Student: Which surface does the binder cover? The target is an archaeal nucleotidyl transferase of the AbiEii/AbiGii toxin family, and the design is a 76-residue minibinder.

Target: MLTSQELKSYAHLRRIKLIDQAWKDYLQDLTLHLLYKKYPQILFRGGTCIWKVMKGDRFSEDLDLCLDTIPNTLDTHLVKELKLFGFTCTILKKKQTANMLFLHFGITSPAHPREITISIEILMSKSCDQTIKTLMLYSPYPDIPPIEVRVPSREDIIVDKISAIIQRNKARDVHDLYLLLKQGGTIDSTLVSRKILGFTPEKLKEKIIEKKILWKSLEPLIVTKLPSLEEEMKYILSFFT

Starting binder: HLSPEEREWAEEYREWLVRVMIHTLLEVPKDPEFLSKKAIEYLKGGEIEKAIEIIEEIAPDEGDELEKLIYDLRRL

The two are predicted to dock like this:
Amino acid sequence: MLTSQELKSYAHLRRIKLIDQAWKDYLQDLTLHLLYKKYPQILFRGGTCIWKVMKGDRFSEDLDLCLDTIPNTLDTHLVKELKLFGFTCTILKKKQTANMLFLHFGITSPAHPREITISIEILMSKSCDQTIKTLMLYSPYPDIPPIEVRVPSREDIIVDKISAIIQRNKARDVHDLYLLLKQGGTIDSTLVSRKILGFTPEKLKEKIIEKKILWKSLEPLIVTKLPSLEEEMKYILSFFT
Amino acid sequence: HLSPEEREWAEEYREWLVRVMIHTLLEVPKDPEFLSKKAIEYLKGGEIEKAIEIIEEIAPDEGDELEKLIYDLRRL
Repeated sequence: MLTSQELKSYAHLRRIKLIDQAWKDYLQDLTLHLLYKKYPQILFRGGTCIWKVMKGDRFSEDLDLCLDTIPNTLDTHLVKELKLFGFTCTILKKKQTANMLFLHFGITSPAHPREITISIEILMSKSCDQTIKTLMLYSPYPDIPPIEVRVPSREDIIVDKISAIIQRNKARDVHDLYLLLKQGGTIDSTLVSRKILGFTPEKLKEKIIEKKILWKSLEPLIVTKLPSLEEEMKYILSFFT
Repeated sequence: HLSPEEREWAEEYREWLVRVMIHTLLEVPKDPEFLSKKAIEYLKGGEIEKAIEIIEEIAPDEGDELEKLIYDLRRL
């Protein structure tokens, strides 16, 4: 079992400096490994997917997953596997509807003084709505093998971020969009028109400007230097000219 | 029995959690940076419940998203 000092050392490969974040990041990778071993059709998406797979620059706390069908035994299977790995695991909260499973786990180890929590949200979704890429996720933690993950294409993630910027007031969505484009992503205008009713670049500009009130508070959450909102907006909007 | 280093790391993670909570609220507060600093000042003074109260006053019904972060904050 890794010590907290060993774990912190490996977590620095992901630029994680806080020990509780290092433990959470490790347990997220372990959880993904254990889930993919039994449910290889899982689609891994959301902020933690950007963090772990798309070379994101903000630590993300939640595992956002999709499955065509959600097994009734997924939570008990995961608890059992974590116990075999040497952890004490408790389900703190479980919420299940026809289309969603939410799990909040408490995980303890003799190697860390505090309980670490993992949250998982699994949505039932049709797998044909996005272009799916199969990729290898290489964990920096030596006891976690490479994980074959299924993720949306970069272009699908980009359209989802444009939609999120329009629908909600989270400045981090602007930064995620900027980062994905800077990394060589493109904006699929057909996909935007299909998924975002009434979309215009002017609407996007308006919604980006609304995030300015949150921009300074975003800065401590980003591990790199955060450009100004105006710089990021100019770059994003250049894709519509 | 936390070492001084472990106490410092827990404190830094609590501050990060406050900033995440305020940044992710469904209703954007009027001055997010002021609220972050105020909540962090309470945390530094050991007044964890006052820091949570500041956040809950602007987001009294945020559901599961906020509840899990508050759980993490309390148990550090």

Tutor: Binder helix 1 runs from target I19 and Q21 to a leucine-rich patch at L214, L218 and L221. Helix 4 covers the target strands carrying K93, H104 and T117. All structures and binding changes here are computed, not measured. Each round mutates the best design so far, the parent.

Student: Round 1 combines Y13N and H23W in helix 1. Y13 touches target D20 and Q21 and hydrogen-bonds to E61, while H23 rests on the leucine patch. Does binding get worse or better?

Tutor: Far worse, the prediction says, and the binder has no reliable placement. Shrinking one side chain may lose contacts and enlarging the other may crowd the patch, but their effects can't be separated.

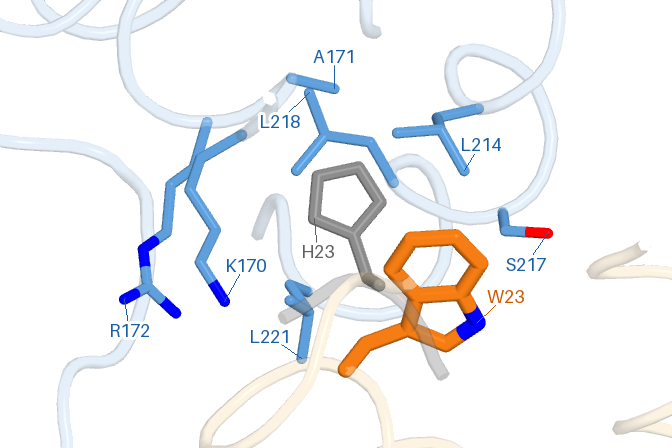
H23W near target L214, L218 and L221, with the old side chain gray, the new one orange and target residues blue. Only one of the repeated predictions is pictured each time, with dashes for its possible hydrogen bonds; the discussion ignores those that don't recur across predictions.

Student: E33A changes a binder loop residue that just brushes target K216 and S217. What would you expect it to do to binding?

Tutor: Probably weaken it, and the modelled pose becomes uncertain. Attraction to K216 might matter, but so faint a contact explains little.

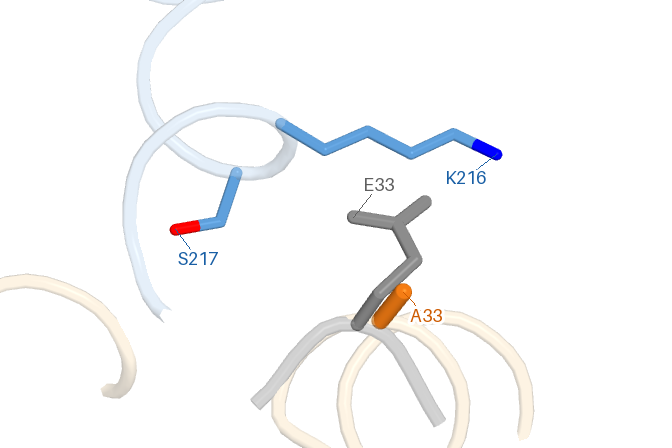
E33A beside target K216 and S217.

Student: In helix 1, E12 lies against target L18, and Y13 meets D20, Q21 and E61. Is E12D with Y13M favourable or unfavourable?

Tutor: Strongly unfavourable in the prediction, with no dependable pose. Both pairs that replace Y13 fare badly, suggesting its ring or hydroxyl matters, though neither isolates it.

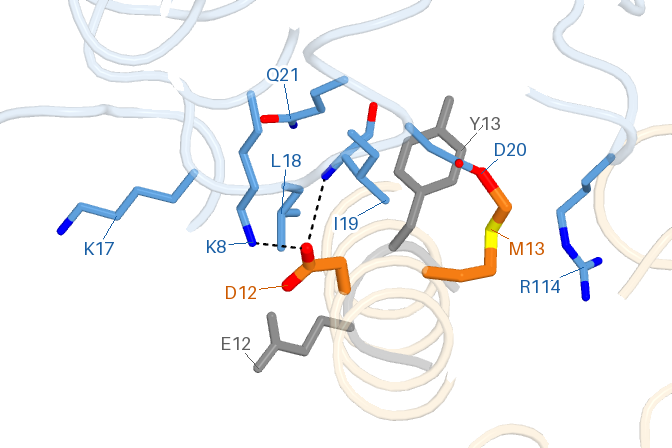
Y13M and E12D near target L18, I19, D20 and Q21.

Student: H23Y alone changes the histidine on target L214, L218 and L221. Is it harmful or helpful to the complex?

Tutor: It is predicted to be very harmful, leaving the binder's position unresolved. Tyrosine, like tryptophan, is larger than histidine and hydrogen-bonds differently, so this site may need the compact polar ring.

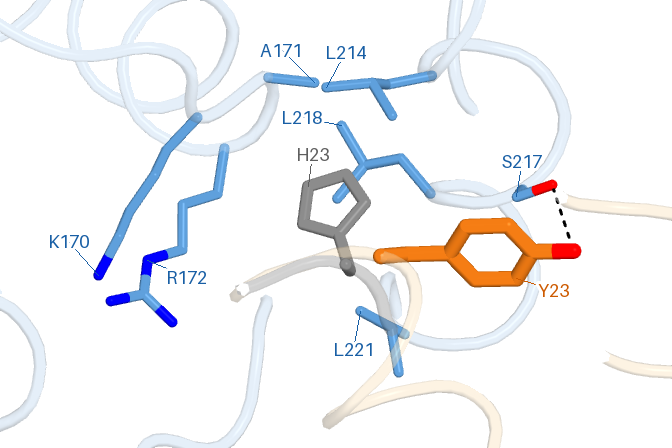
H23Y among target L214, S217, L218 and L221.

Student: T24 in helix 1 grazes target K170 and R172. K68 in helix 4 forms a salt bridge with target D62, touches H104 and hydrogen-bonds to S119. Predict the outcome of T24L with K68R.

Tutor: Complex formation is predicted to be disfavoured, and no trustworthy pose emerges. Both replacements add bulk, and either might fit poorly.

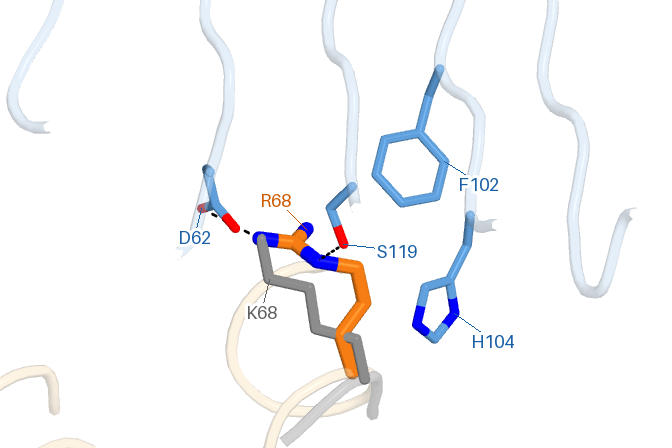
K68R near target D62, F102, H104 and S119.

Student: In helix 4, E67 pairs with target K93, while Y71 lies across L92, H104, E115 and T117 and hydrogen-bonds to E115. In what direction, if any, would E67Q with Y71F move binding?

Tutor: Sharply downward in the prediction, without a reliable pose. One mutation removes a charge and the other a hydroxyl, so either lost interaction could be responsible.

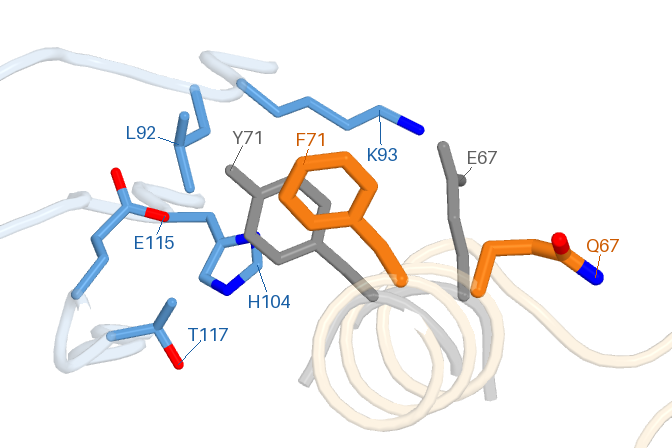
Y71F and E67Q, laid onto the parent's pose, near target K93, H104 and E115.

Student: Take Y71F alone, at that same contact with target E115. Does binding get worse or better?

Tutor: Far worse, most likely, and the predicted placement is again uncertain. This mutation suffices for a large loss. Phenylalanine keeps the ring, which points to the hydroxyl's bond with the E115 carboxylate as the important feature.

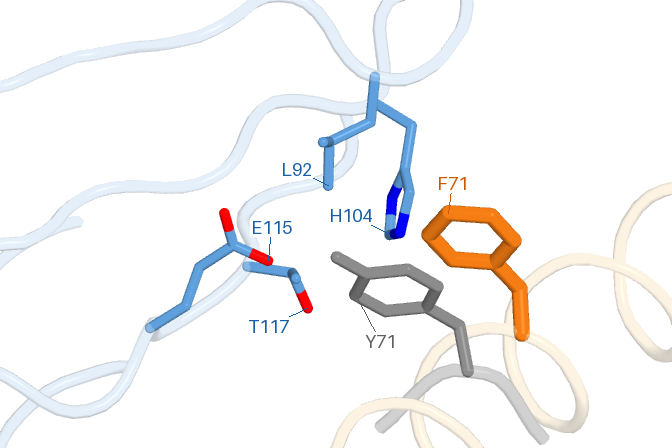
Y71F against target L92, H104, E115 and T117.

Student: Round 8 pairs E15R and T24V in helix 1. E15 has no lasting target contact, and T24 skims target K170 and R172. What would you expect for binding strength?

Tutor: A large predicted gain, so this becomes the parent. R15 makes no steady contact and V24 only brushes R172. Elsewhere, binder W9 reaches target S4, and binder E27 meets K170 and bonds through its backbone to N169. Binder Y13 loses Q21 and E61, and W16 loses F59. Helix 1 may settle differently, but neither mutation can take the credit alone.

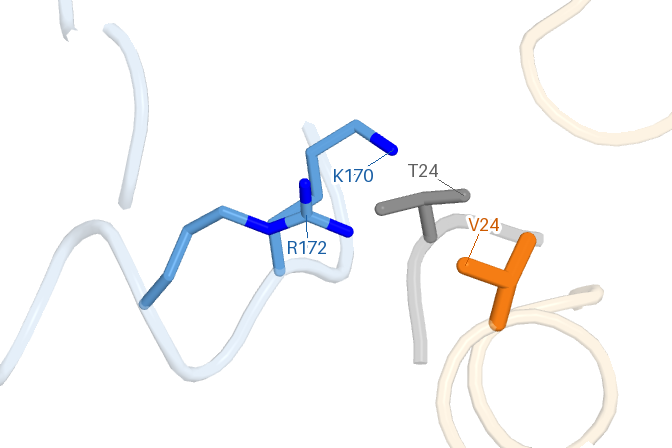
T24V beside target K170 and R172.

Student: L35 in helix 2 has no consistent contact with the target. Is L35K favourable or unfavourable for binding?

Tutor: Favourable, as modelled, and it joins E15R and T24V in the parent. K35 makes no steady contact either. Binder W16 regains target F59 and hydrogen-bonds to the P220 backbone, while target L221 gains contact with binder V20 and loses H23. The effect looks indirect, perhaps because lysine suits a position open to water.

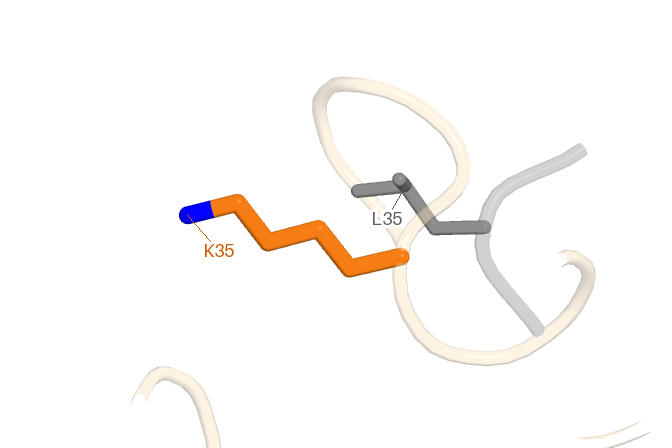
L35K, with no target residue near enough to draw.

Student: The binder's terminal L76 leans on target R114. Is L76E harmful or helpful?

Tutor: Harmful, by the prediction. E76 forms a salt bridge with R114 but also sits near target D20, and that repulsion may outweigh the gain. Binder L2 and E6 also lose target P113. A new charge has to suit all its neighbours.

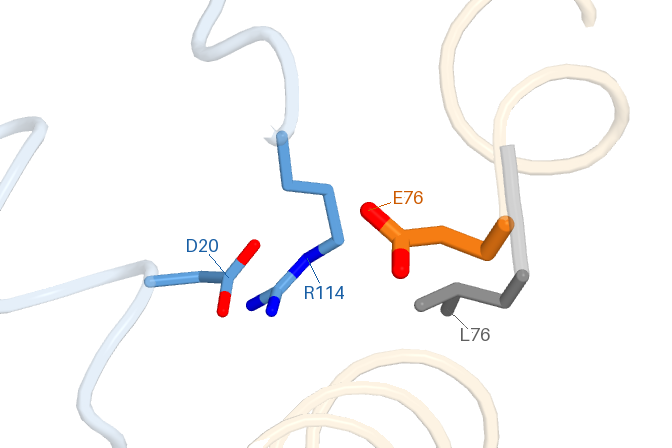
L76E near target D20 and R114.

Student: W16 in helix 1 touches target L18, Q21, F59 and L221 and bonds to the P220 backbone. D72 in helix 4 pairs with target K24 and bonds to T117, close to the like-charged E61. Predict the outcome of W16Q with D72E.

Tutor: Complex formation is predicted to be strongly disfavoured. E72 keeps the K24 and T117 interactions, whereas Q16 retains only L18. Losing the aromatic surface seems the likelier cause, though D72E isn't cleared.

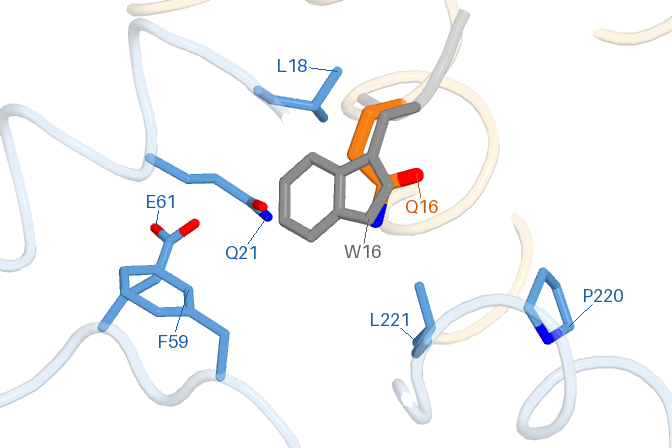
W16Q among target L18, Q21, F59, P220 and L221.

Student: W16Y alone replaces that same tryptophan between target L18 and L221. Which way, if any, would binding move?

Tutor: Predicted binding stays about level, and the parent is kept. Y16 touches L18 and hydrogen-bonds to Q21. Another aromatic ring apparently serves, even without all of tryptophan's contacts.

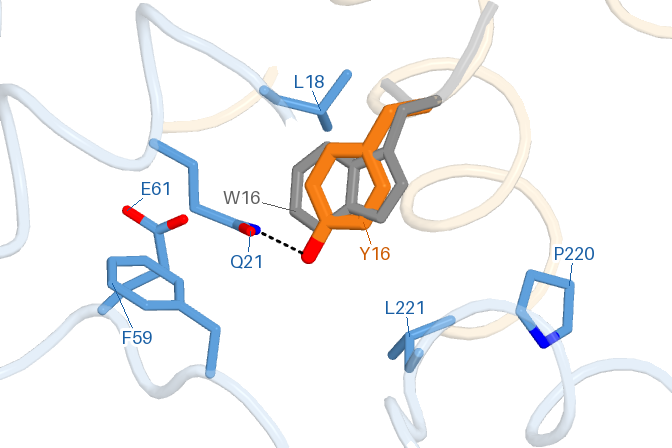
W16Y among target L18, Q21, F59, P220 and L221.

Student: R19 in helix 1 rests against target P220. Does binding get worse or better with R19Y?

Tutor: It is expected to get far worse. Y19 still touches P220, but binder W16 and H23 lose their hydrogen bonds to the backbone of target P220 and S217, and L2 leaves target P113. A rigid ring may displace the helix where flexible arginine can adapt.

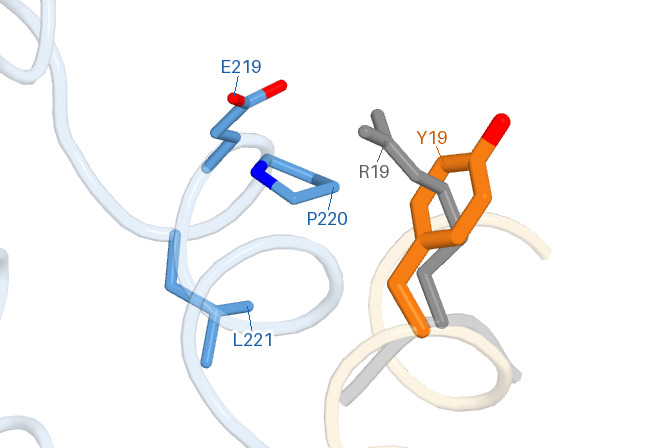
R19Y beside target E219, P220 and L221.

Student: R75 in helix 4 makes only glancing contact with target R114, E115 and T117 in this parent. What would R75Q do to binding, if anything?

Tutor: Probably nothing, going by the prediction, so the parent stands. Q75 settles against R114 and E115, while binder D64 loses its salt bridge to target K95 and Y71 loses H104. These changes may offset each other.

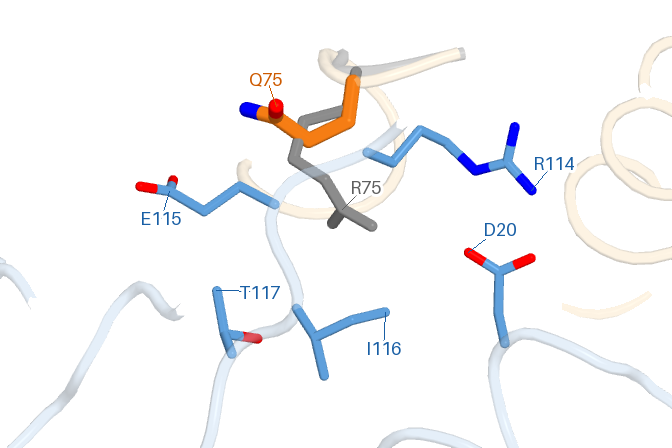
R75Q near target R114, E115 and T117.

Student: W9 in helix 1 sits against target S4 and I19. Is W9E favourable or unfavourable?

Tutor: Neither; it looks neutral in the prediction and isn't carried forward. E9 keeps I19 and adds a salt bridge to target R114, which may compensate for binder W16 losing F59 and its bond to P220.

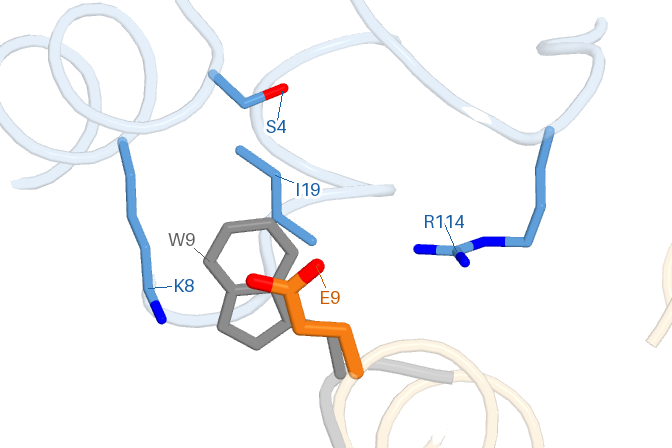
W9E near target S4, K8, I19 and R114.

Student: Also in helix 1, E6 touches target P113 and E12 just reaches L18. Is E6D with E12H harmful or helpful?

Tutor: Very harmful, as computed. D6 gains a salt bridge and a backbone hydrogen bond with target R114, and H12 still scarcely meets L18. As with R19Y, binder L2 loses P113, and W16 and H23 lose their bonds to P220 and S217. The helix may be drawn out of position, though either mutation could be the cause.

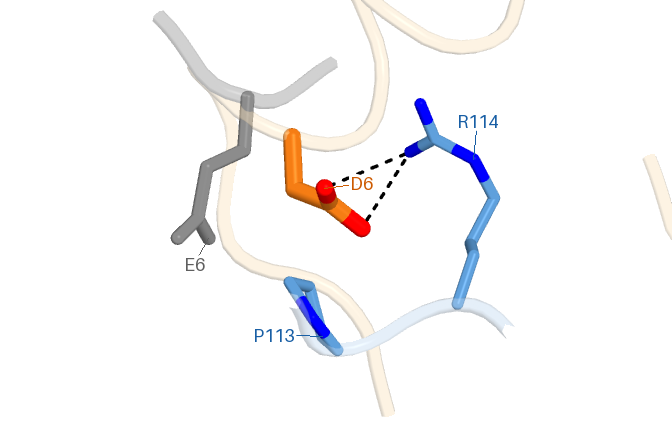
E6D beside target P113 and R114.

Student: Which design is best overall?

Tutor: The one carrying E15R, T24V and L35K. It is predicted to bind far better than the start, and its interface is modelled with confidence.

Final binder: HLSPEEREWAEEYRRWLVRVMIHVLLEVPKDPEFKSKKAIEYLKGGEIEKAIEIIEEIAPDEGDELEKLIYDLRRL

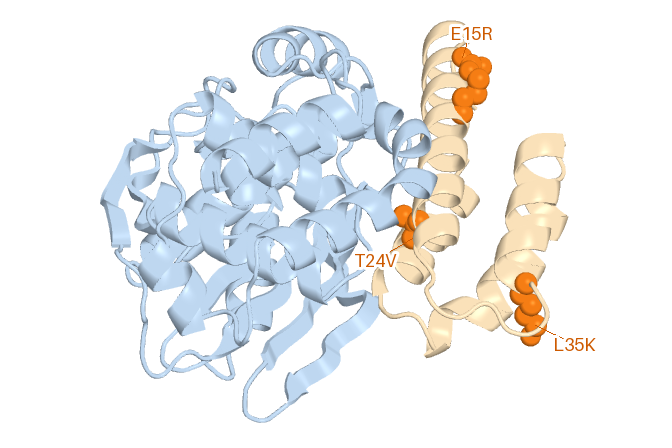
The final complex, with the target pale blue, the binder pale orange and the side chains changed by E15R, T24V and L35K as orange spheres.

Student: What does this target want from a binder?

Tutor: On helix 4, the predictions favour tyrosine at 71, with its hydroxyl reaching target E115. Around it sit complementary charges: binder D64 and E67 by target K93, K68 by D62, and D72 by K24, though none is changed alone.

On helix 1, they favour histidine at 23 by target L214, S217 and L218, arginine over tyrosine at 19, an aromatic ring at 16 and probably tyrosine at 13. Binder E27, together with E65 from helix 4, offers negative charge to target K170 and R172. R15 with V24 is favoured as a pair, as are K35 and the original E33, despite little direct contact. Positions 9 and 75 tolerate the polar replacements tried.

The predictions argue against larger rings at 23, removing the hydroxyl at 71 and placing an acid at 76, near target D20. They also give no reason to chase salt bridges to target R114, since none of the variants that form one improves on its parent.